Nanobody design against the FAD assembly factor SdhE

A phenylalanine at the very end of the target's chain marks this site, sitting beside an otherwise largely helical surface. The target is SdhE from Gammaproteobacteria, and the binder is a nanobody. All structures and binding effects here are computed, not measured in a laboratory.

Target sequence: MSVRSETFRRIQWQCRRGLNEVEVILIPFLEQQFEQLSSEEQQTFEVLLANEDMDLFDWFTRRAVSDEDSVQLLVEKILSCVESKF

Starting nanobody: QVQLVESGGGLVQAGGSLRLSCAASGSISFFFIMGWYRQAPGKQRELVAAIRIDGITKYADSVKGRFTLSRDNAKNTVYLQMNSLKPEDTAVYYCNVGGFDQYWGQGTQVTVSS

This is the structural model for those sequences.
């Protein structure tokens, strides 16, 4: 039984990054949380992935925030999943 | 491929101090959360202290005021300063680092004699 769509596999490809620090957040979030996101949040995740590794790194380390509200809300959701293990 | 090097454990008399260090190296050089757990014989492993990359820290109630956790992000190293040690602090102390995925050290013995 396949639980993974072609959309999921395409996005999975896009979570592969040149910067490991970003990848170690993106890949587990995709695997654990992506399919539970709303359609709008899933679309926002694709927008997030279109940004450069250094922007993603700055956002994930709370050194900066995205100027696009929907992207920043998703970044906060991603970080809450990591921080909930705190 | 994460290597954790723990140091600073040993035998100390009650009331004494120890400083634990854990340096992380390998293909992953970045961790959102770093900290220490401990396990005494016959007991469950318990959180001692954890620190986020932004400096926010969390301590077990049993160690608050006696232990201080800090991290050096440039060196990927976490430190646990343990003061006013009690025999109840005797345990194997494990370094733990990560975010979504967790990595564990081999453990270092801390023994507090009365």
């Amino acid at each position: 039984m396949s639980v993974r769509s072609e959309t999921f596999r395409r996005i999975q490809w896009q979570c592969r990054r040149g910067l490991n620090e970003v990848e170690v957040i993106l890949i587990p979030f995709l695997e654990q949380q992506f399919e539970q996101l709303s359609s709008e949040e899933q679309q926002t995740f694709e927008v997030l992935l279109a940004n450069e590794d250094m922007d993603l790194f700055d956002w994930f380390t709370r050194r900066a925030v995205s100027d696009e509200d929907s992207v920043q809300l998703l970044v906060e959701k991603i970080l809450s999943c990591v921080e909930s293990k705190f | 491929q994460v290597q954790l090097v723990e140091s600073g454990g040993g035998l100390v008399q009650a009331g004494g101090s120890l400083r634990l260090s854990c340096a992380a190296s390998g293909s992953i050089s970045f961790f959102f959360i770093m900290g220490w757990y401990r396990q005494a014989p016959g007991k469950q492993r318990e959180l001692v202290a954890a620190i986020r990359i932004d400096g926010i820290t969390k301590y077990a109630d049993s160690v608050k005021g006696r232990f201080t956790l800090s991290r050096d992000n440039a060196k990927n190293t976490v430190y646990l300063q343990m003061n006013s040690l009690k025999p109840e602090d005797t345990a194997v102390y494990y370094c733990n680092v990560g975010g979504f995925d967790q990595y564990w050290g081999q453990g270092t013995q801390v023994t507090v004699s009365s």

Numbering is sequential along each chain, with no antibody scheme. Each trial mutates the parent sequence, the best design so far, and is compared with it. Mutations always belong to the binder.

Trial 1. Q: What does G99L do in CDR3? A: It is predicted to weaken binding greatly. The binder's Gly99 only grazes the target's Val82 and Lys85, and with leucine no reliable pose emerges. This parent's loop may not accommodate the added bulk.

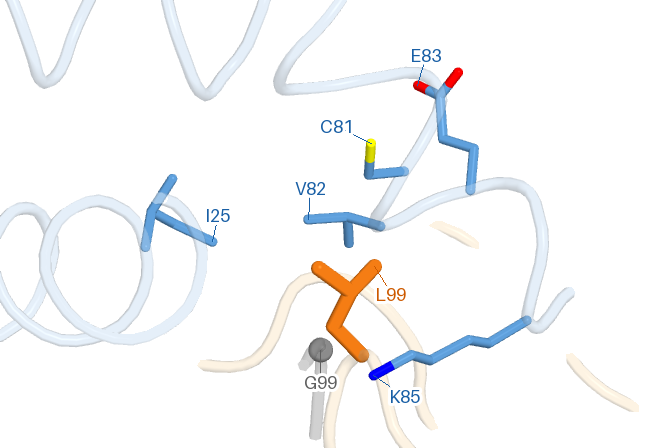
G99L overlaid on the parent's pose near Val82 and Lys85, with the old side chain gray, the new one orange and target residues blue. Throughout, dashed lines are the polar contacts of just the one model drawn; the text goes by what most predictions agree on, which may be fewer bonds.

Trial 2. Q: What if G99L comes with F100L, also in CDR3? A: Predicted affinity is much lower. The binder's Phe100 lies against the target's Ile25, Pro28, Phe29, Cys81 and Val82 and makes a backbone hydrogen bond with Lys85. The variant's placement is uncertain. Leucine may cover this greasy patch less well, but G99L alone is already costly.

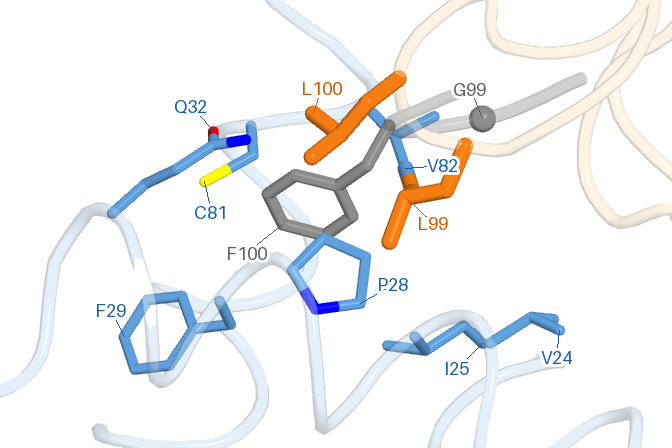
F100L and G99L, with the target's Val24, Ile25, Pro28, Phe29 and Val82.

Trial 3. Q: How do F32I in CDR1 and F100Y fare together? A: The modelled interaction gets weaker. The binder's Phe32 rests on the target's Ile25, Phe60 and Val82, so both mutations alter hydrophobic contacts. One removes a ring and the other adds a hydroxyl. No dependable pose shows which matters.

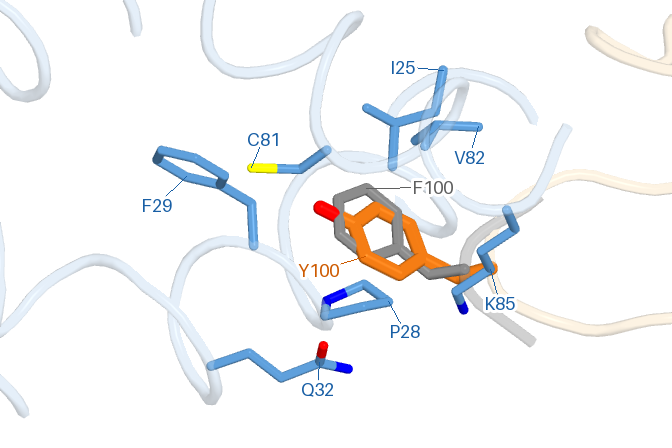
F100Y among the target's Ile25, Pro28, Phe29, Cys81 and Val82.

Trial 4. Q: What happens with G98K and G99L in CDR3? A: Predicted binding is about level, and the parent stays. The binder's Gly98 has no lasting contact, whereas Lys98 hydrogen-bonds to the backbone of the target's Lys85. Leu99 reaches the target's Val24, and the binder's Phe30 and Ile53 pick up Ile25 and Thr61, respectively. Compared with trial 1, the lysine appears to offset the leucine's cost.

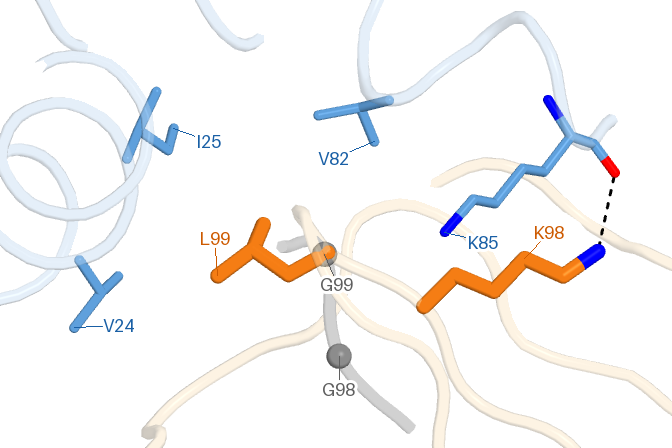
G99L and G98K, with the target's Val24, Ile25, Val82 and Lys85.

Trial 5. Q: What does F100Y do alone? A: It gives a poorer predicted binder. Phenylalanine's snug fit against the target's Pro28, Phe29 and their neighbours gives way to an uncertain pose. A hydroxyl is costly to bury without a partner, which may be the trouble here.

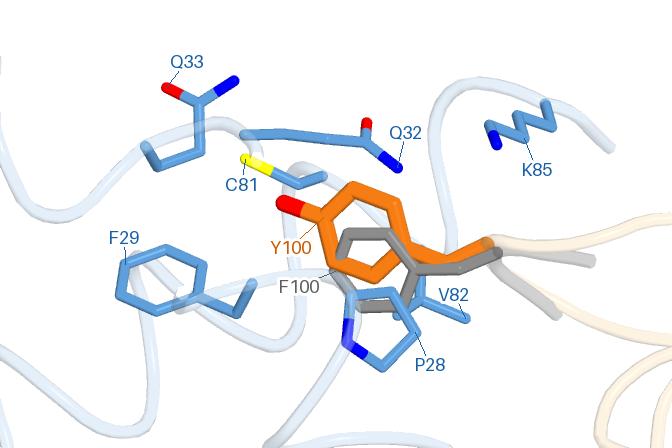
F100Y beside the target's Pro28, Phe29, Gln32, Cys81 and Val82.

Trial 6. Q: What is the effect of I33L in CDR1? A: The variant is far inferior by the score. The binder's Ile33 leans on the target's terminal Phe86, while the leucine version finds no convincing pose. The two side chains are the same size but branch differently, so shape probably matters.

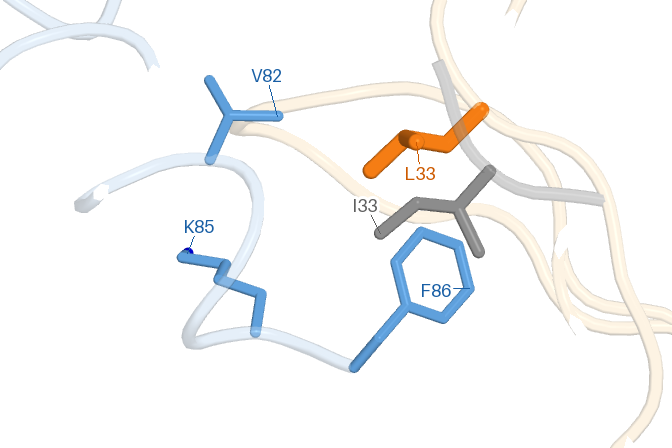
I33L, with the target's Val82, Lys85 and Phe86.

Trial 7. Q: How do I51K and D54Q fare in CDR2? A: They are predicted to weaken binding sharply. The binder's Ile51 and Asp54 merely brush the target's Phe86 and Arg62, respectively, and the variant has no settled placement. Such faint contacts explain little. Lysine might disturb the nanobody's own packing, and glutamine removes a negative charge near an arginine.

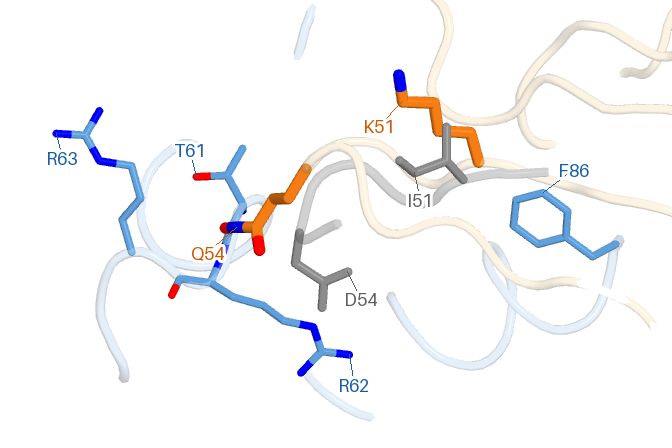
D54Q and I51K, with the target's Thr61, Arg62, Arg63 and Phe86.

Trial 8. Q: What if D54T accompanies F100Y? A: The modelled interaction gets much weaker, with no trustworthy pose. The drop exceeds that of F100Y alone, suggesting that the binder's Asp54 is useful despite its light touch on the target's Arg62. Its charge may ease the repulsion between that arginine and the binder's Arg52.

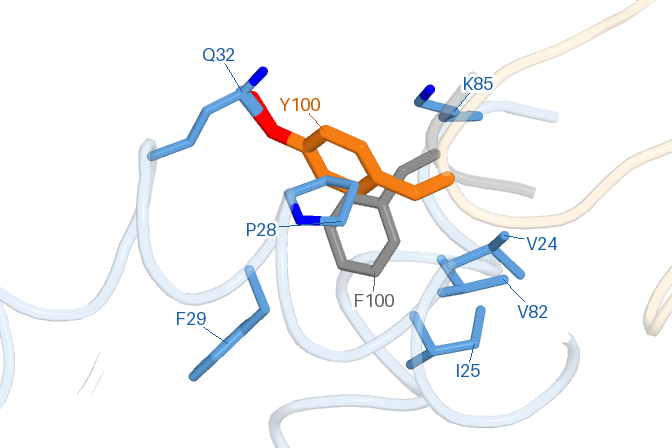
F100Y, with the target's Ile25, Pro28, Phe29, Val82 and Lys85.

Trial 9. Q: What follows from S27A in CDR1 and I53T in CDR2? A: Predicted affinity is essentially unchanged, so neither is kept. The binder's Ala27 retains serine's hydrogen bond to the target's Asn20, since it uses the backbone. Thr53 gives up isoleucine's faint contact with the target's Thr61. At the target's Glu21, the binder's Ser29 gains a backbone hydrogen bond as Phe30 loses its packing.

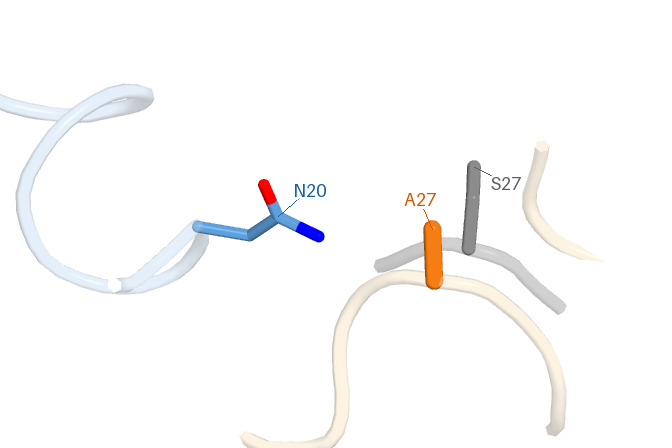
S27A next to the target's Asn20.

Trial 10. Q: How do F32L and F100W fare together? A: They make a better predicted binder, which becomes the parent sequence. Leu32 keeps the target's Ile25 and Val82 but lets go of Phe60. Trp100 holds Pro28, Phe29, Cys81 and Val82 and reaches Gln32, while losing Ile25 and the Lys85 hydrogen bond. The binder's CDR2 gains packing on Thr61 and Arg62 and loses some on Phe86. A smaller residue may make room for a broader ring, but neither mutation is tested alone.

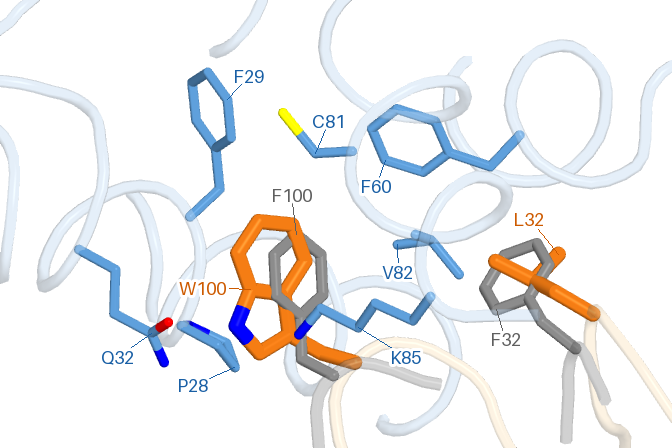
F100W and F32L, with the target's Pro28, Phe29, Gln32, Phe60 and Val82.

Trial 11. Q: What do F30I in CDR1 and G99L do in this parent? A: Predicted affinity is higher, and both are carried forward. The binder's Phe30 spans the target's Glu21, Ile25, Phe57 and Thr61, whereas Ile30 keeps only Glu21. Leu99 covers Val24 and Ile25, which glycine does not. The binder's Leu32 leaves Ile25, and its Asn96 meets Phe86. Since G99L is harmful in trial 1, its value seems to depend on its neighbours, perhaps on the space left by smaller CDR1 side chains.

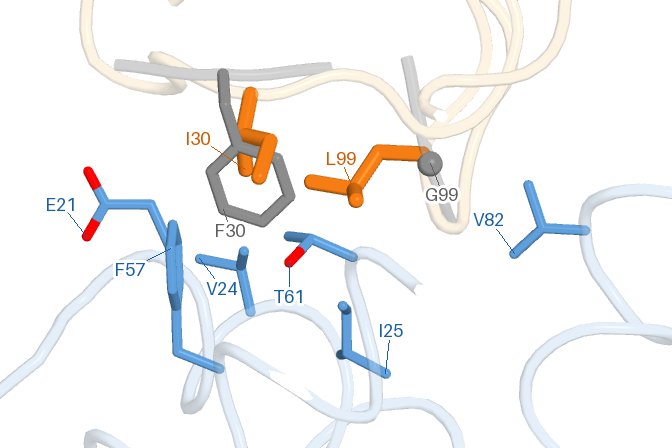
F30I and G99L, with the target's Glu21, Val24, Ile25, Phe57 and Thr61.

Trial 12. Q: What about S27T and L32F, both in CDR1? A: The modelled interaction gets far weaker, and the pose becomes doubtful. In the parent, Ser27 hardly meets the target's Asn20, while Leu32 nestles against Leu79 and Val82. The original phenylalanine may no longer fit beside Leu99 and Trp100, though the threonine could contribute too.

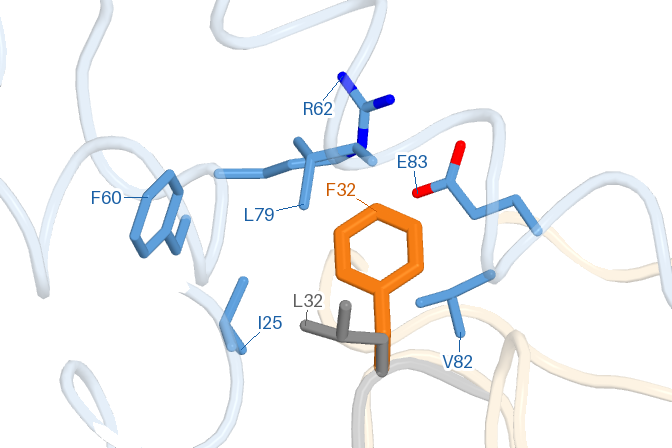
L32F overlaid on the parent's pose, with the target's Ile25, Phe60, Leu79 and Val82.

Trial 13. Q: What does G98K do alone? A: It is predicted to strengthen binding greatly and joins the parent sequence. Gly98 only skims the target's Val82 and Phe86, but Lys98 hydrogen-bonds to the Lys85 backbone. The binder's Arg52, Ile56 and Lys58 close in on Phe86. Its Ile33, Arg52 and Asn96 lose packing on Glu83, Arg62 and Phe86, respectively. A long, positive side chain suits exposed backbone oxygens and probably helps hold the target's tail in place.

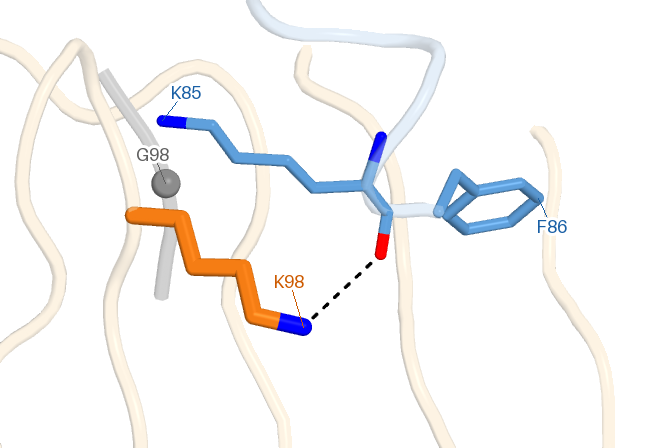
G98K beside the target's Lys85 and Phe86.

Trial 14. Q: What is the effect of T57I in CDR2? A: By the score it is roughly a tie, and the parent stays. Threonine and isoleucine both make only glancing contact with the target's Phe86, so the extra hydrophobicity apparently has little to act on.

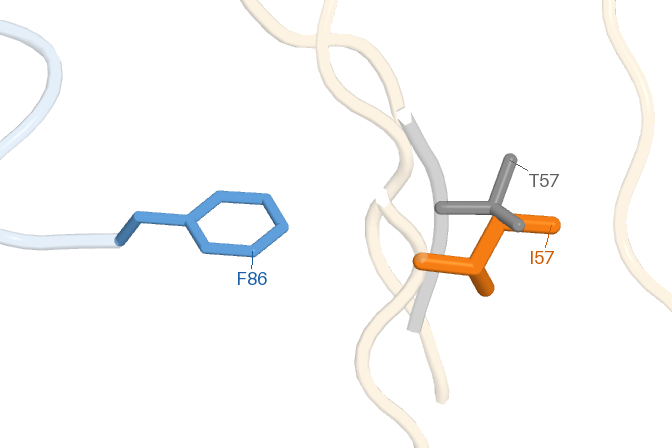
T57I near the target's Phe86.

Trial 15. Q: How do L32R and L99P fare? A: The result is a much poorer predicted binder, with no clear pose. The parent's Leu32 sits on the target's Val82, and its Leu99 covers Val24 and Ile25 while making a backbone hydrogen bond with Lys85. Arginine brings charge to a greasy spot, and proline constrains the loop and lacks a backbone NH. Either could be responsible.

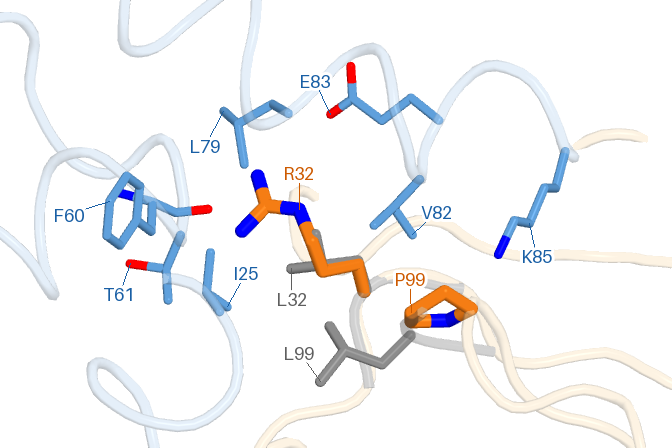
L32R and L99P overlaid on the parent's pose, with the target's Ile25, Phe60, Val82 and Lys85.

Trial 16. Q: What happens with L32N and I53R? A: Predicted affinity is far lower, and no firm placement emerges. The parent's Leu32 and Ile53 rest on the target's Val82 and Thr61, respectively. Asparagine may be too polar for the first contact, and arginine may be repelled by the target's nearby Arg62. This trial cannot separate the two.

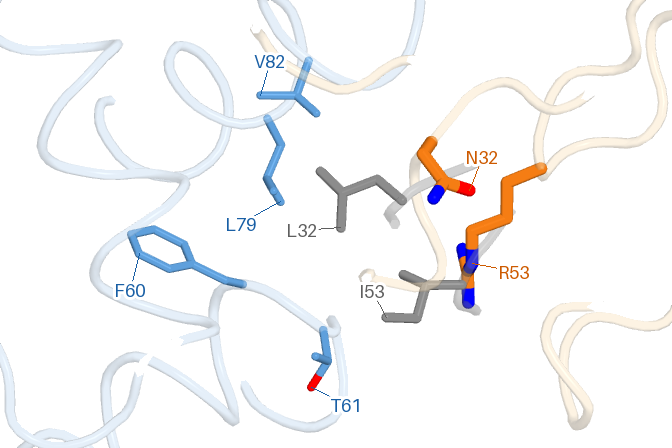
L32N and I53R, with the target's Phe60, Thr61, Leu79 and Val82.

The best design is the one from trial 13, carrying F30I, F32L, G98K, G99L and F100W. It is a far better predicted binder than the start, and its interface is modelled with confidence.

Final nanobody: QVQLVESGGGLVQAGGSLRLSCAASGSISIFLIMGWYRQAPGKQRELVAAIRIDGITKYADSVKGRFTLSRDNAKNTVYLQMNSLKPEDTAVYYCNVKLWDQYWGQGTQVTVSS

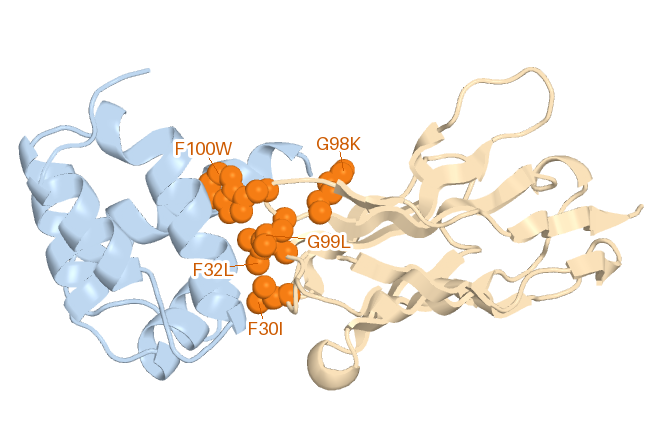
The final complex, with the target pale blue, the binder pale orange and side chains that differ from the start as orange spheres.

What does this target want? The predictions favor hydrophobic cover for its helices. The binder's Trp100 spreads over Pro28, Phe29, Gln32, Cys81 and Val82, and in the final model also hydrogen-bonds with Ile25 and Lys85. Leu99 covers Val24 and Ile25, with moderately sized aliphatic residues nearby: Leu32 on Val82 and Ile30 on Glu21.

At the target's tail, they favor a hydrophobic cradle with positive charges around it. The binder's Ile33, Ala50, Arg52, Ile56 and Lys58 enclose Phe86. Lys98 and Lys58 hydrogen-bond to the backbone of Lys85 and Phe86, respectively, and Arg52 forms a salt bridge with Glu83. Asp54 appears worth keeping beside the target's Arg62.

The predictions disfavor tyrosine at binder position 100, leucine at 33, and leucine at 99 without supporting changes. Polar or charged residues at 32, phenylalanine there once CDR3 is enlarged, proline at 99, lysine at 51 and arginine at 53 also look risky, though each is tested only alongside another mutation.